A minibinder for a helical surface of nucleoside 2-deoxyribosyltransferase

The site on nucleoside 2-deoxyribosyltransferase posed a problem of mixed chemistry. Leucines, alanines and valines lay among aspartates and a glutamate, so a binder had to cover nonpolar surface without stripping water from charged groups and leaving them unpaired.

The target sequence was: MAIIYIAGPMTGLKDFNRDSFYLAELALKEQGHEVRNPACLPTDWTRYEDYVEVSLVMLGQCEAAVFLPGSDKSKGAQIEKDLAERSGIPDHSQLLADVWDALNVAYIANKGVA

The 74-residue minibinder started as: SLEDERRAEKAKLKIVRLNMEFNKSGDAGEKERLLKDIEETFERYKGIMKPFEVNLFGRVIAALRVKLAEAKAQ

This is the structural model for those sequences.
Amino acid sequence: MAIIYIAGPMTGLKDFNRDSFYLAELALKEQGHEVRNPACLPTDWTRYEDYVEVSLVMLGQCEAAVFLPGSDKSKGAQIEKDLAERSGIPDHSQLLADVWDALNVAYIANKGVA
Amino acid sequence: SLEDERRAEKAKLKIVRLNMEFNKSGDAGEKERLLKDIEETFERYKGIMKPFEVNLFGRVIAALRVKLAEAKAQ
Repeated sequence: MAIIYIAGPMTGLKDFNRDSFYLAELALKEQGHEVRNPACLPTDWTRYEDYVEVSLVMLGQCEAAVFLPGSDKSKGAQIEKDLAERSGIPDHSQLLADVWDALNVAYIANKGVA
Repeated sequence: SLEDERRAEKAKLKIVRLNMEFNKSGDAGEKERLLKDIEETFERYKGIMKPFEVNLFGRVIAALRVKLAEAKAQ
């Protein structure tokens, strides 16, 4: 059991790609992990920096991070990846290997509508 | 309702678990049984899922059907 941060593309995708984050959360919980999922935050905050501040706190609580499909092409996800590396929080995206097909289905659907 | 949310959550966790088992399996027969269980679970509980969840799992199931067909062709 570990506490794991979920990172991935949000900006410019349908509904901020929230269903991809949720699917990853379910998969990690099914494997016995606890999660910090920034996509669970309310959608109606007016200040973007408040989302960033909460996400940084969430990341700081975690022992590892996972990066969803499309993270390598997302500025936001790359910022979080750099921060995790600087903070000594390893990339454990292999934990999502057995649901990667489902995550990619969600990402492609959300990218195509944006 | 809270009870529907609990039932829906349990069903979604089961579908994700079965999806992972499907992908770990090297046997087309086992994959087929797992996919049937996924489909039955989805159909039974989709009426109490949120619309975006129904859409998501529908797409996931369609993708698993393609993977099963590929496994049977090998």

The binder met the target with its first and third helices. Each design carried one mutation of the parent sequence, meaning the best sequence up to that point, and was compared with it. All structures and outcomes here were computed, and none was measured.

Carrying R17Y, the binder was predicted to bind far worse than the parent sequence. Arg17, in the binder's first helix, had lain against target Glu30 and formed a salt bridge with it. The tyrosine variant had no reliable placement on the target, possibly because a neutral ring could not replace that charge pairing.

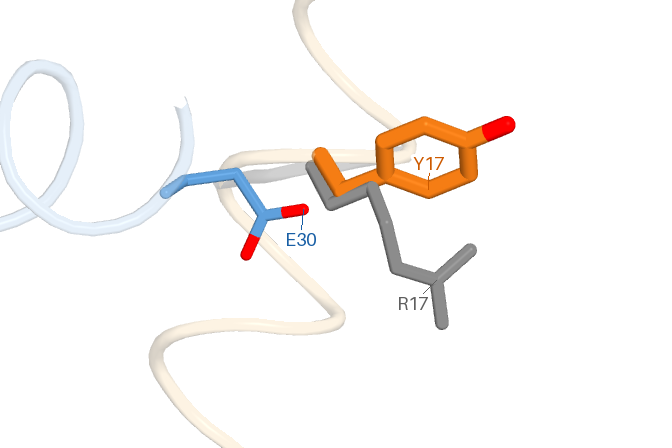
R17Y is shown near target Glu30, with the old side chain gray, the new one orange and the target residue blue. In every panel, a dashed line is a polar contact in that particular model; only those that persist from model to model count as bonds in the text.

It seemed from the prediction that the N23H variant bound much less strongly than the parent sequence. Binder Asn23, in the first helix, had rested on target Asp98 and hydrogen-bonded both to its backbone and to target Asp101. The new complex was uncertain, but the larger histidine may have been unable to reproduce that geometry.

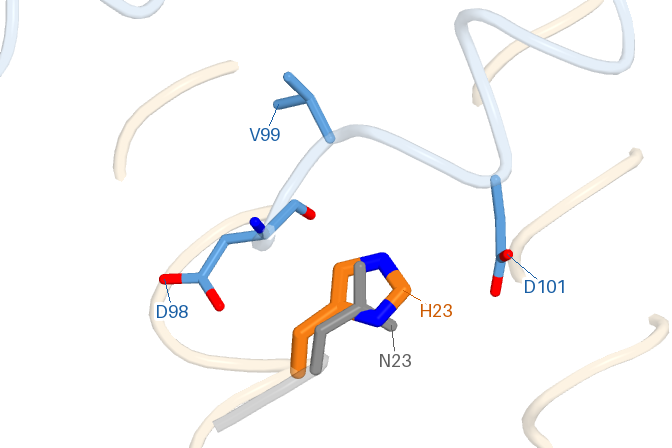
N23H is shown with target Asp98, Val99 and Asp101.

Per the model, K12F probably impaired recognition of the target severely. Lys12, in the binder's first helix, had both leaned on target Tyr22 and hydrogen-bonded to it. No dependable arrangement emerged with phenylalanine, which offered nonpolar surface but no hydrogen-bonding group, so the polar tip of lysine may have mattered.

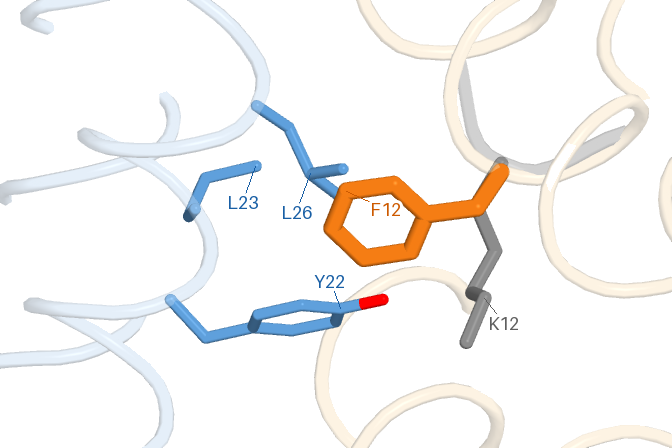
K12F is shown laid onto the earlier design's pose, with target Tyr22, Leu23 and Leu26.

Had E9I been adopted, the target would have been held far more weakly, according to the calculation. Binder Glu9, about a helical turn from Lys12, had also hydrogen-bonded to target Tyr22. Isoleucine had no side-chain atom able to do so, a possible reason why this design could not be placed with confidence.

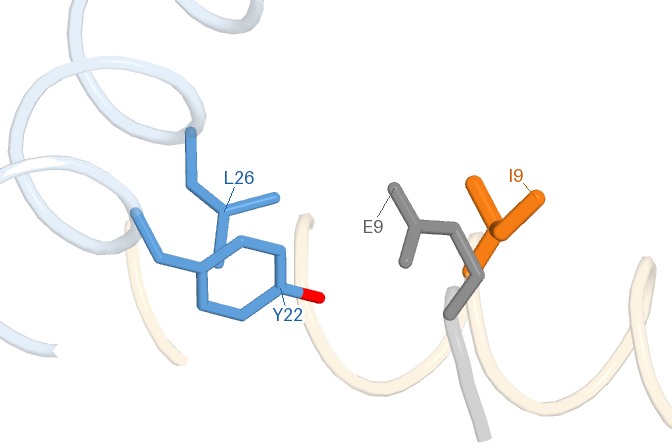
E9I is shown with target Tyr22 and Leu26.

Carrying E9F, the binder was expected to bind much worse than the parent sequence. The carboxylate that had bonded to target Tyr22 was again gone, and the complex was again poorly defined. An aromatic ring apparently stood in for glutamate no better than a branched hydrocarbon had.

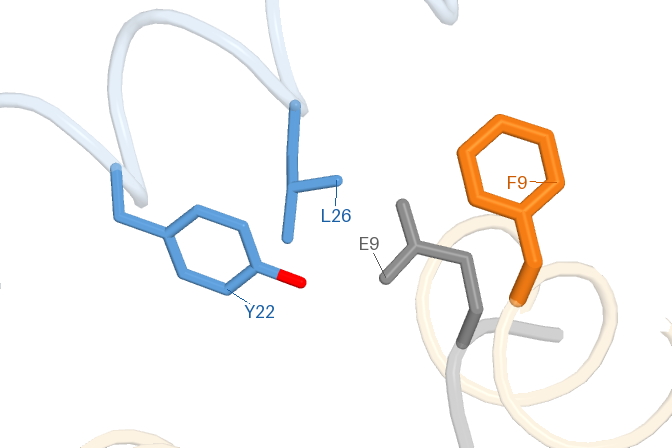
E9F is shown with target Tyr22 and Leu26.

The E53D variant seemed, in the model, to bind far less strongly than the parent sequence. Glu53, in the binder's third helix, had rested against target Tyr22. Aspartate kept the charge but was one methylene shorter and perhaps fell short of the ring, although there was no trustworthy structure to confirm this.

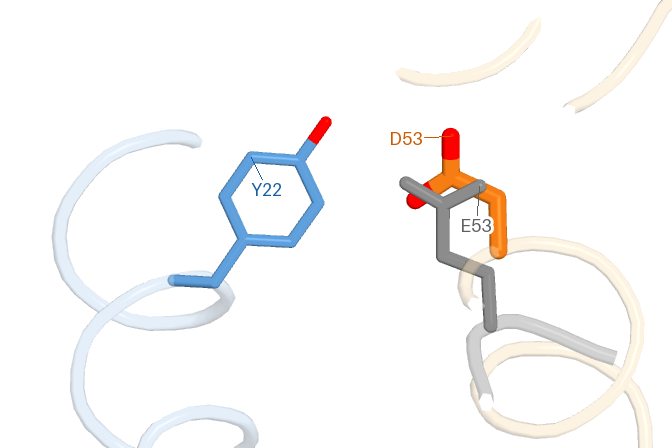
E53D is shown with target Tyr22.

Per the model, F52K probably enhanced recognition of the target. Phe52, in the binder's third helix, had set its ring against target Asp19, whereas lysine formed a salt bridge with Asp15 in a target loop. A positive side chain plausibly suited this acidic patch better. Elsewhere, binder Phe57 gained contact with target Leu23, binder Met20 left target Val99, and binder Arg59 no longer sat near the like charge of target Lys14. This design replaced the starting one as the parent sequence.

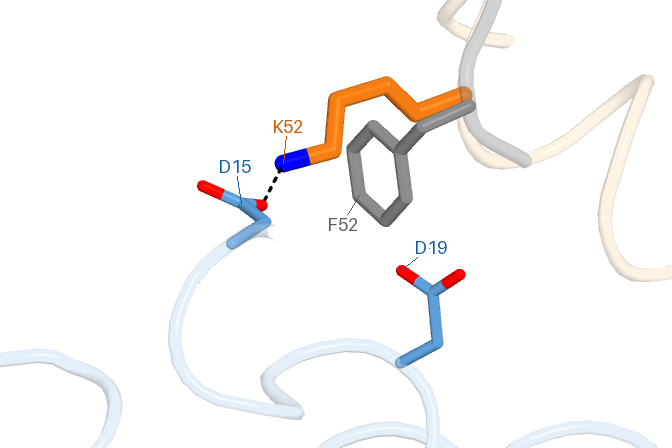
F52K is shown with target Asp15 and Asp19.

With E9Q, the predicted hold on the target was much weaker. Glutamine preserved the size and hydrogen-bonding ability of binder Glu9 while removing its charge, yet gave no reliable complex. In this parent sequence Glu9 only grazed target Tyr22 and Leu26, so the contacts did not explain so large a loss.

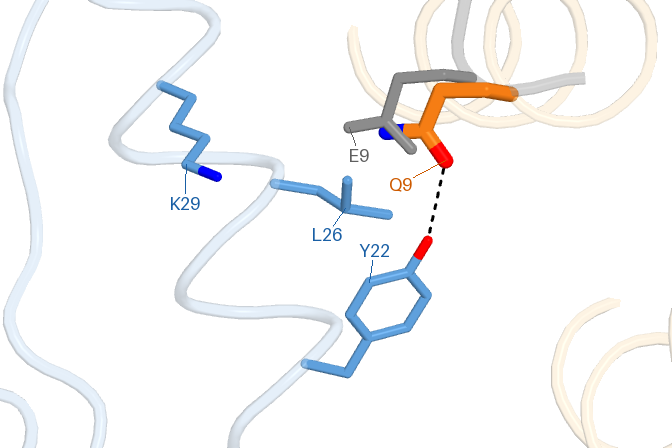
E9Q is shown with target Tyr22, Leu26 and Lys29.

Carrying R59Q, the binder was computed to bind far worse than the parent sequence. Arg59, in the binder's third helix, had lain against target Ala109 without forming a salt bridge to the target. The variant's placement was uncertain, but the shorter glutamine may have lacked the reach for that contact.

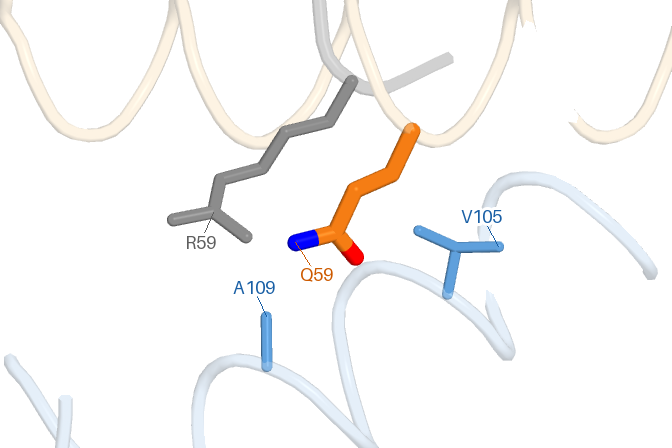
R59Q is shown with target Val105 and Ala109.

The L56I variant appeared in the prediction to bind much less strongly than the parent sequence. Leu56, in the binder's third helix, had fitted against target Asp19, Leu23 and Ala106, while its isomer yielded no convincing complex. Branching next to the backbone may have spoiled the fit or made the helix less favorable.

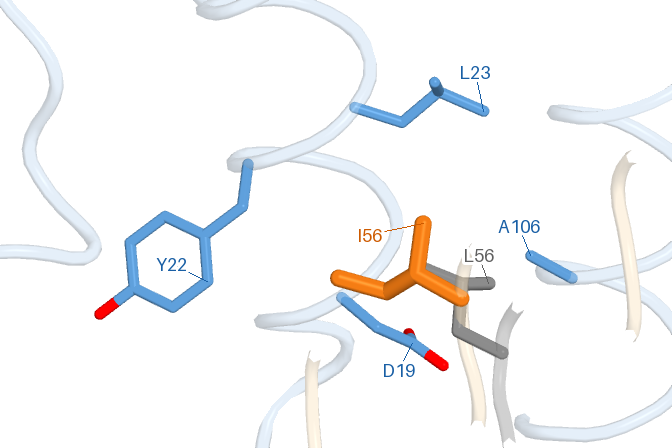
L56I is shown with target Asp19, Tyr22, Leu23 and Ala106.

Per the model, N19D probably impaired recognition greatly. Asn19, in the binder's first helix, had brushed target Asp98, Asp101 and Ala102, and aspartate made similarly faint contact with target Asp98, Val99 and Ala102. However, binder Asn23 lost its hydrogen bond to target Asp101, and binder Phe57 left target Leu23. Repulsion from the target's nearby aspartates was a likely cause.

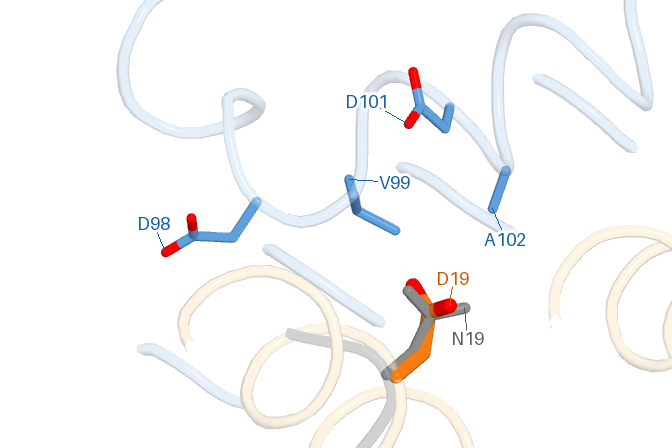
N19D is shown with target Asp98, Val99, Asp101 and Ala102.

Had E53D been adopted on top of F52K, the target would have been held about equally tightly, by the model's estimate. Binder Glu53 now only skimmed target Tyr22, so there was perhaps less to lose than in the starting design. Still, the new aspartate lay near the like charge of target Asp19, and binder Lys52 lost its salt bridge to target Asp15. The mutation was not kept, but it showed how a predicted effect could depend on the surrounding sequence.

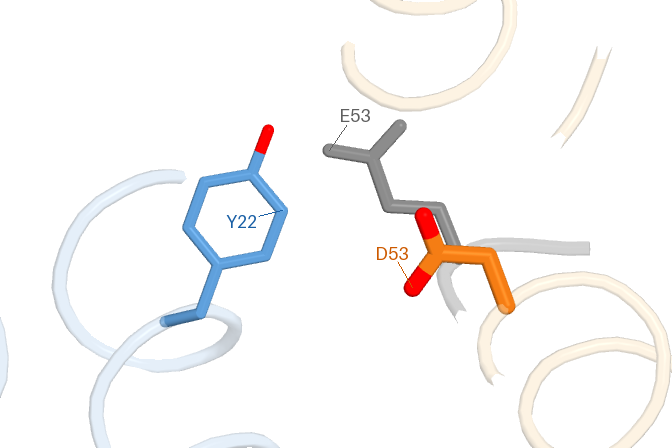
E53D is shown with target Tyr22.

Carrying A63M, the binder was predicted to bind better than the parent sequence. Ala63, in the binder's third helix, had scarcely reached target Val105, whereas methionine settled against both Val105 and Asp101 of the target. The long, flexible side chain presumably covered surface that a methyl group had left open. F52K/A63M became the parent sequence.

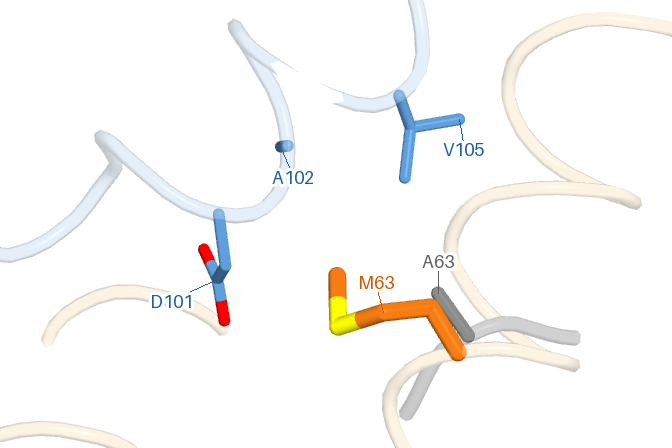
A63M is shown with target Asp101, Ala102 and Val105.

It seemed from the calculation that the K52R variant bound about as strongly as the parent sequence. Arginine kept the salt bridge to target Asp15 and added one to target Asp19. Meanwhile, binder Leu56 lost contact with target Asp19 and Leu23, and binder Phe57 also left that leucine. The gain in charge pairing may have been offset by poorer packing, and lysine stayed.

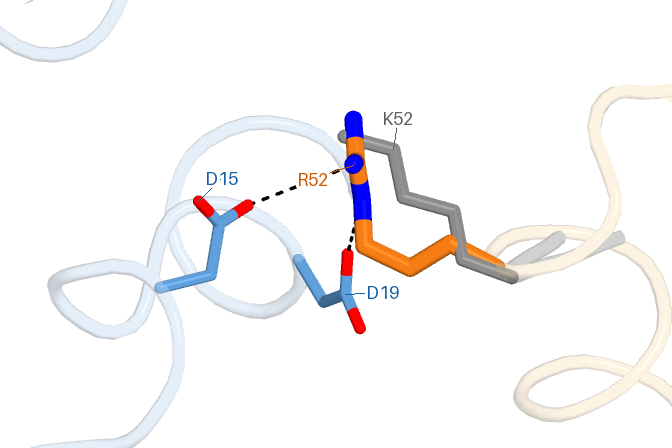
K52R is shown with target Asp15 and Asp19.

Per the model, V60W probably weakened recognition sharply. Val60, in the binder's third helix, had nestled against target Ala102 and Val105. The tryptophan design had no well-defined position on the target, which suggested that an indole was too bulky where the helices approached so closely.

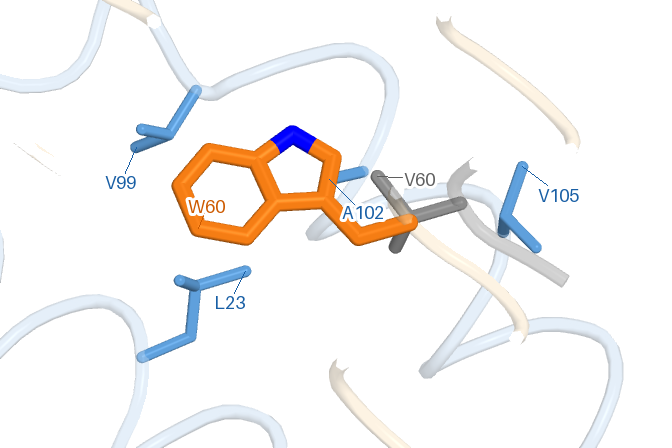
V60W is shown with target Leu23, Val99, Ala102 and Val105.

With L56M, the target was expected to be held about as tightly as before. Methionine retained the contacts of binder Leu56 with target Asp19 and Leu23, though not with target Ala106. Its unbranched chain could perhaps adapt where isoleucine could not. It brought no clear gain, so leucine remained.

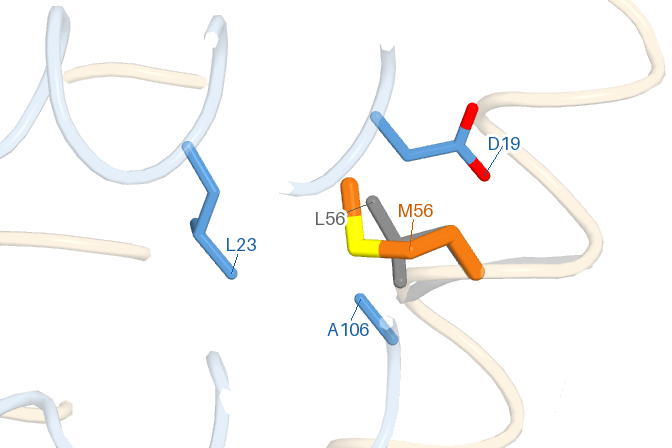
L56M is shown with target Asp19, Leu23 and Ala106.

Carrying E9P, the binder was modelled as binding far worse than the parent sequence. In this parent, binder Glu9 hydrogen-bonded to target Tyr22, while proline made no persistent contact with the target. Proline may also have disturbed the first helix, although the feature shared by every replacement here was loss of the carboxylate.

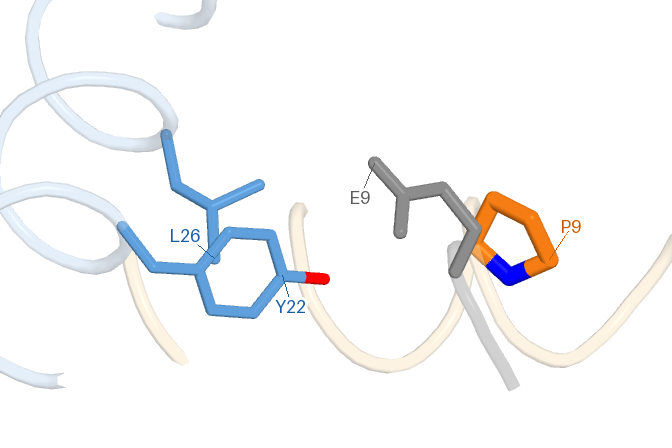
E9P is shown with target Tyr22 and Leu26.

The N19V variant seemed, by prediction, to bind more strongly than the parent sequence. Binder Asn19 had hydrogen-bonded to target Asp101 in this parent, whereas valine only lightly touched target Asp98 and Val99. Binder Met63 gained contact with target Ala102, and binder Phe57 lost contact with target Leu23. Valine's own contacts did not explain the gain, but a small, uncharged residue may have let its neighbors settle without the repulsion suspected for aspartate. The mutation was kept.

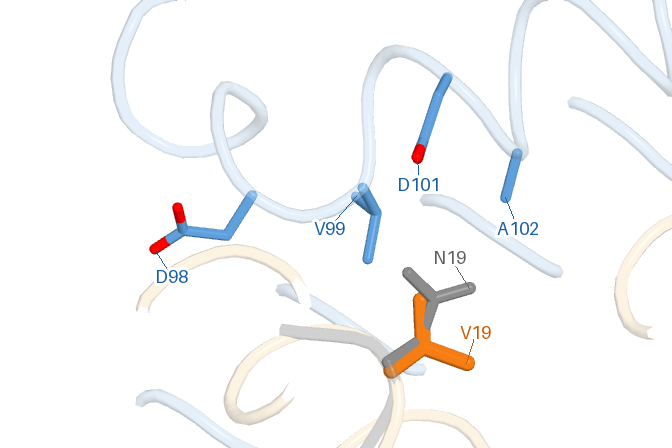
N19V is shown with target Asp98, Val99, Asp101 and Ala102.

The best design overall was N19V/F52K/A63M, which had a confidently modelled interface and was predicted to bind far better than the starting design.

Its sequence was: SLEDERRAEKAKLKIVRLVMEFNKSGDAGEKERLLKDIEETFERYKGIMKPKEVNLFGRVIAMLRVKLAEAKAQ

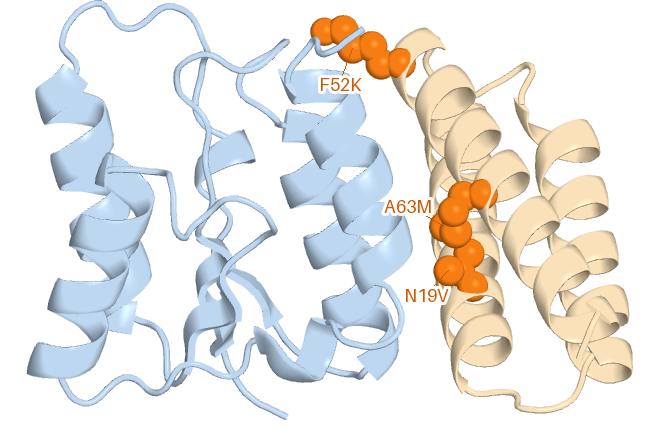
The whole final complex is shown with the target pale blue, the binder pale orange and the side chains of N19V/F52K/A63M as orange spheres.

For this target, the predictions favored well-fitted nonpolar side chains flanked by partners for its acidic groups. On the binder's first helix, Leu13 and Val16 covered target Leu26, and Met20 spanned target Ala27, Glu30, Asp98 and Val99. On the third helix, the preference was for leucine or methionine at 56, a compact valine at 60 against target Ala102, and methionine at 63 across target Asp101, Ala102 and Val105.

Among the binder's polar positions, the predictions favored lysine or arginine at 52 for target Asp15, asparagine at 23 for target Asp98 and Asp101, and arginines at 17 and 59 against target Glu30 and Ala109, respectively. Binder Lys24 rested on target Asp98 and binder Lys67 paired with target Asp101, though neither was varied. The predictions also supported valine at binder position 19 and keeping binder Glu9, Lys12 and Glu53, although none of these was a main contact in the final complex. They argued against an acid at 19, isoleucine at 56, great bulk at 60, and aromatic rings in place of the first helix's polar contacts.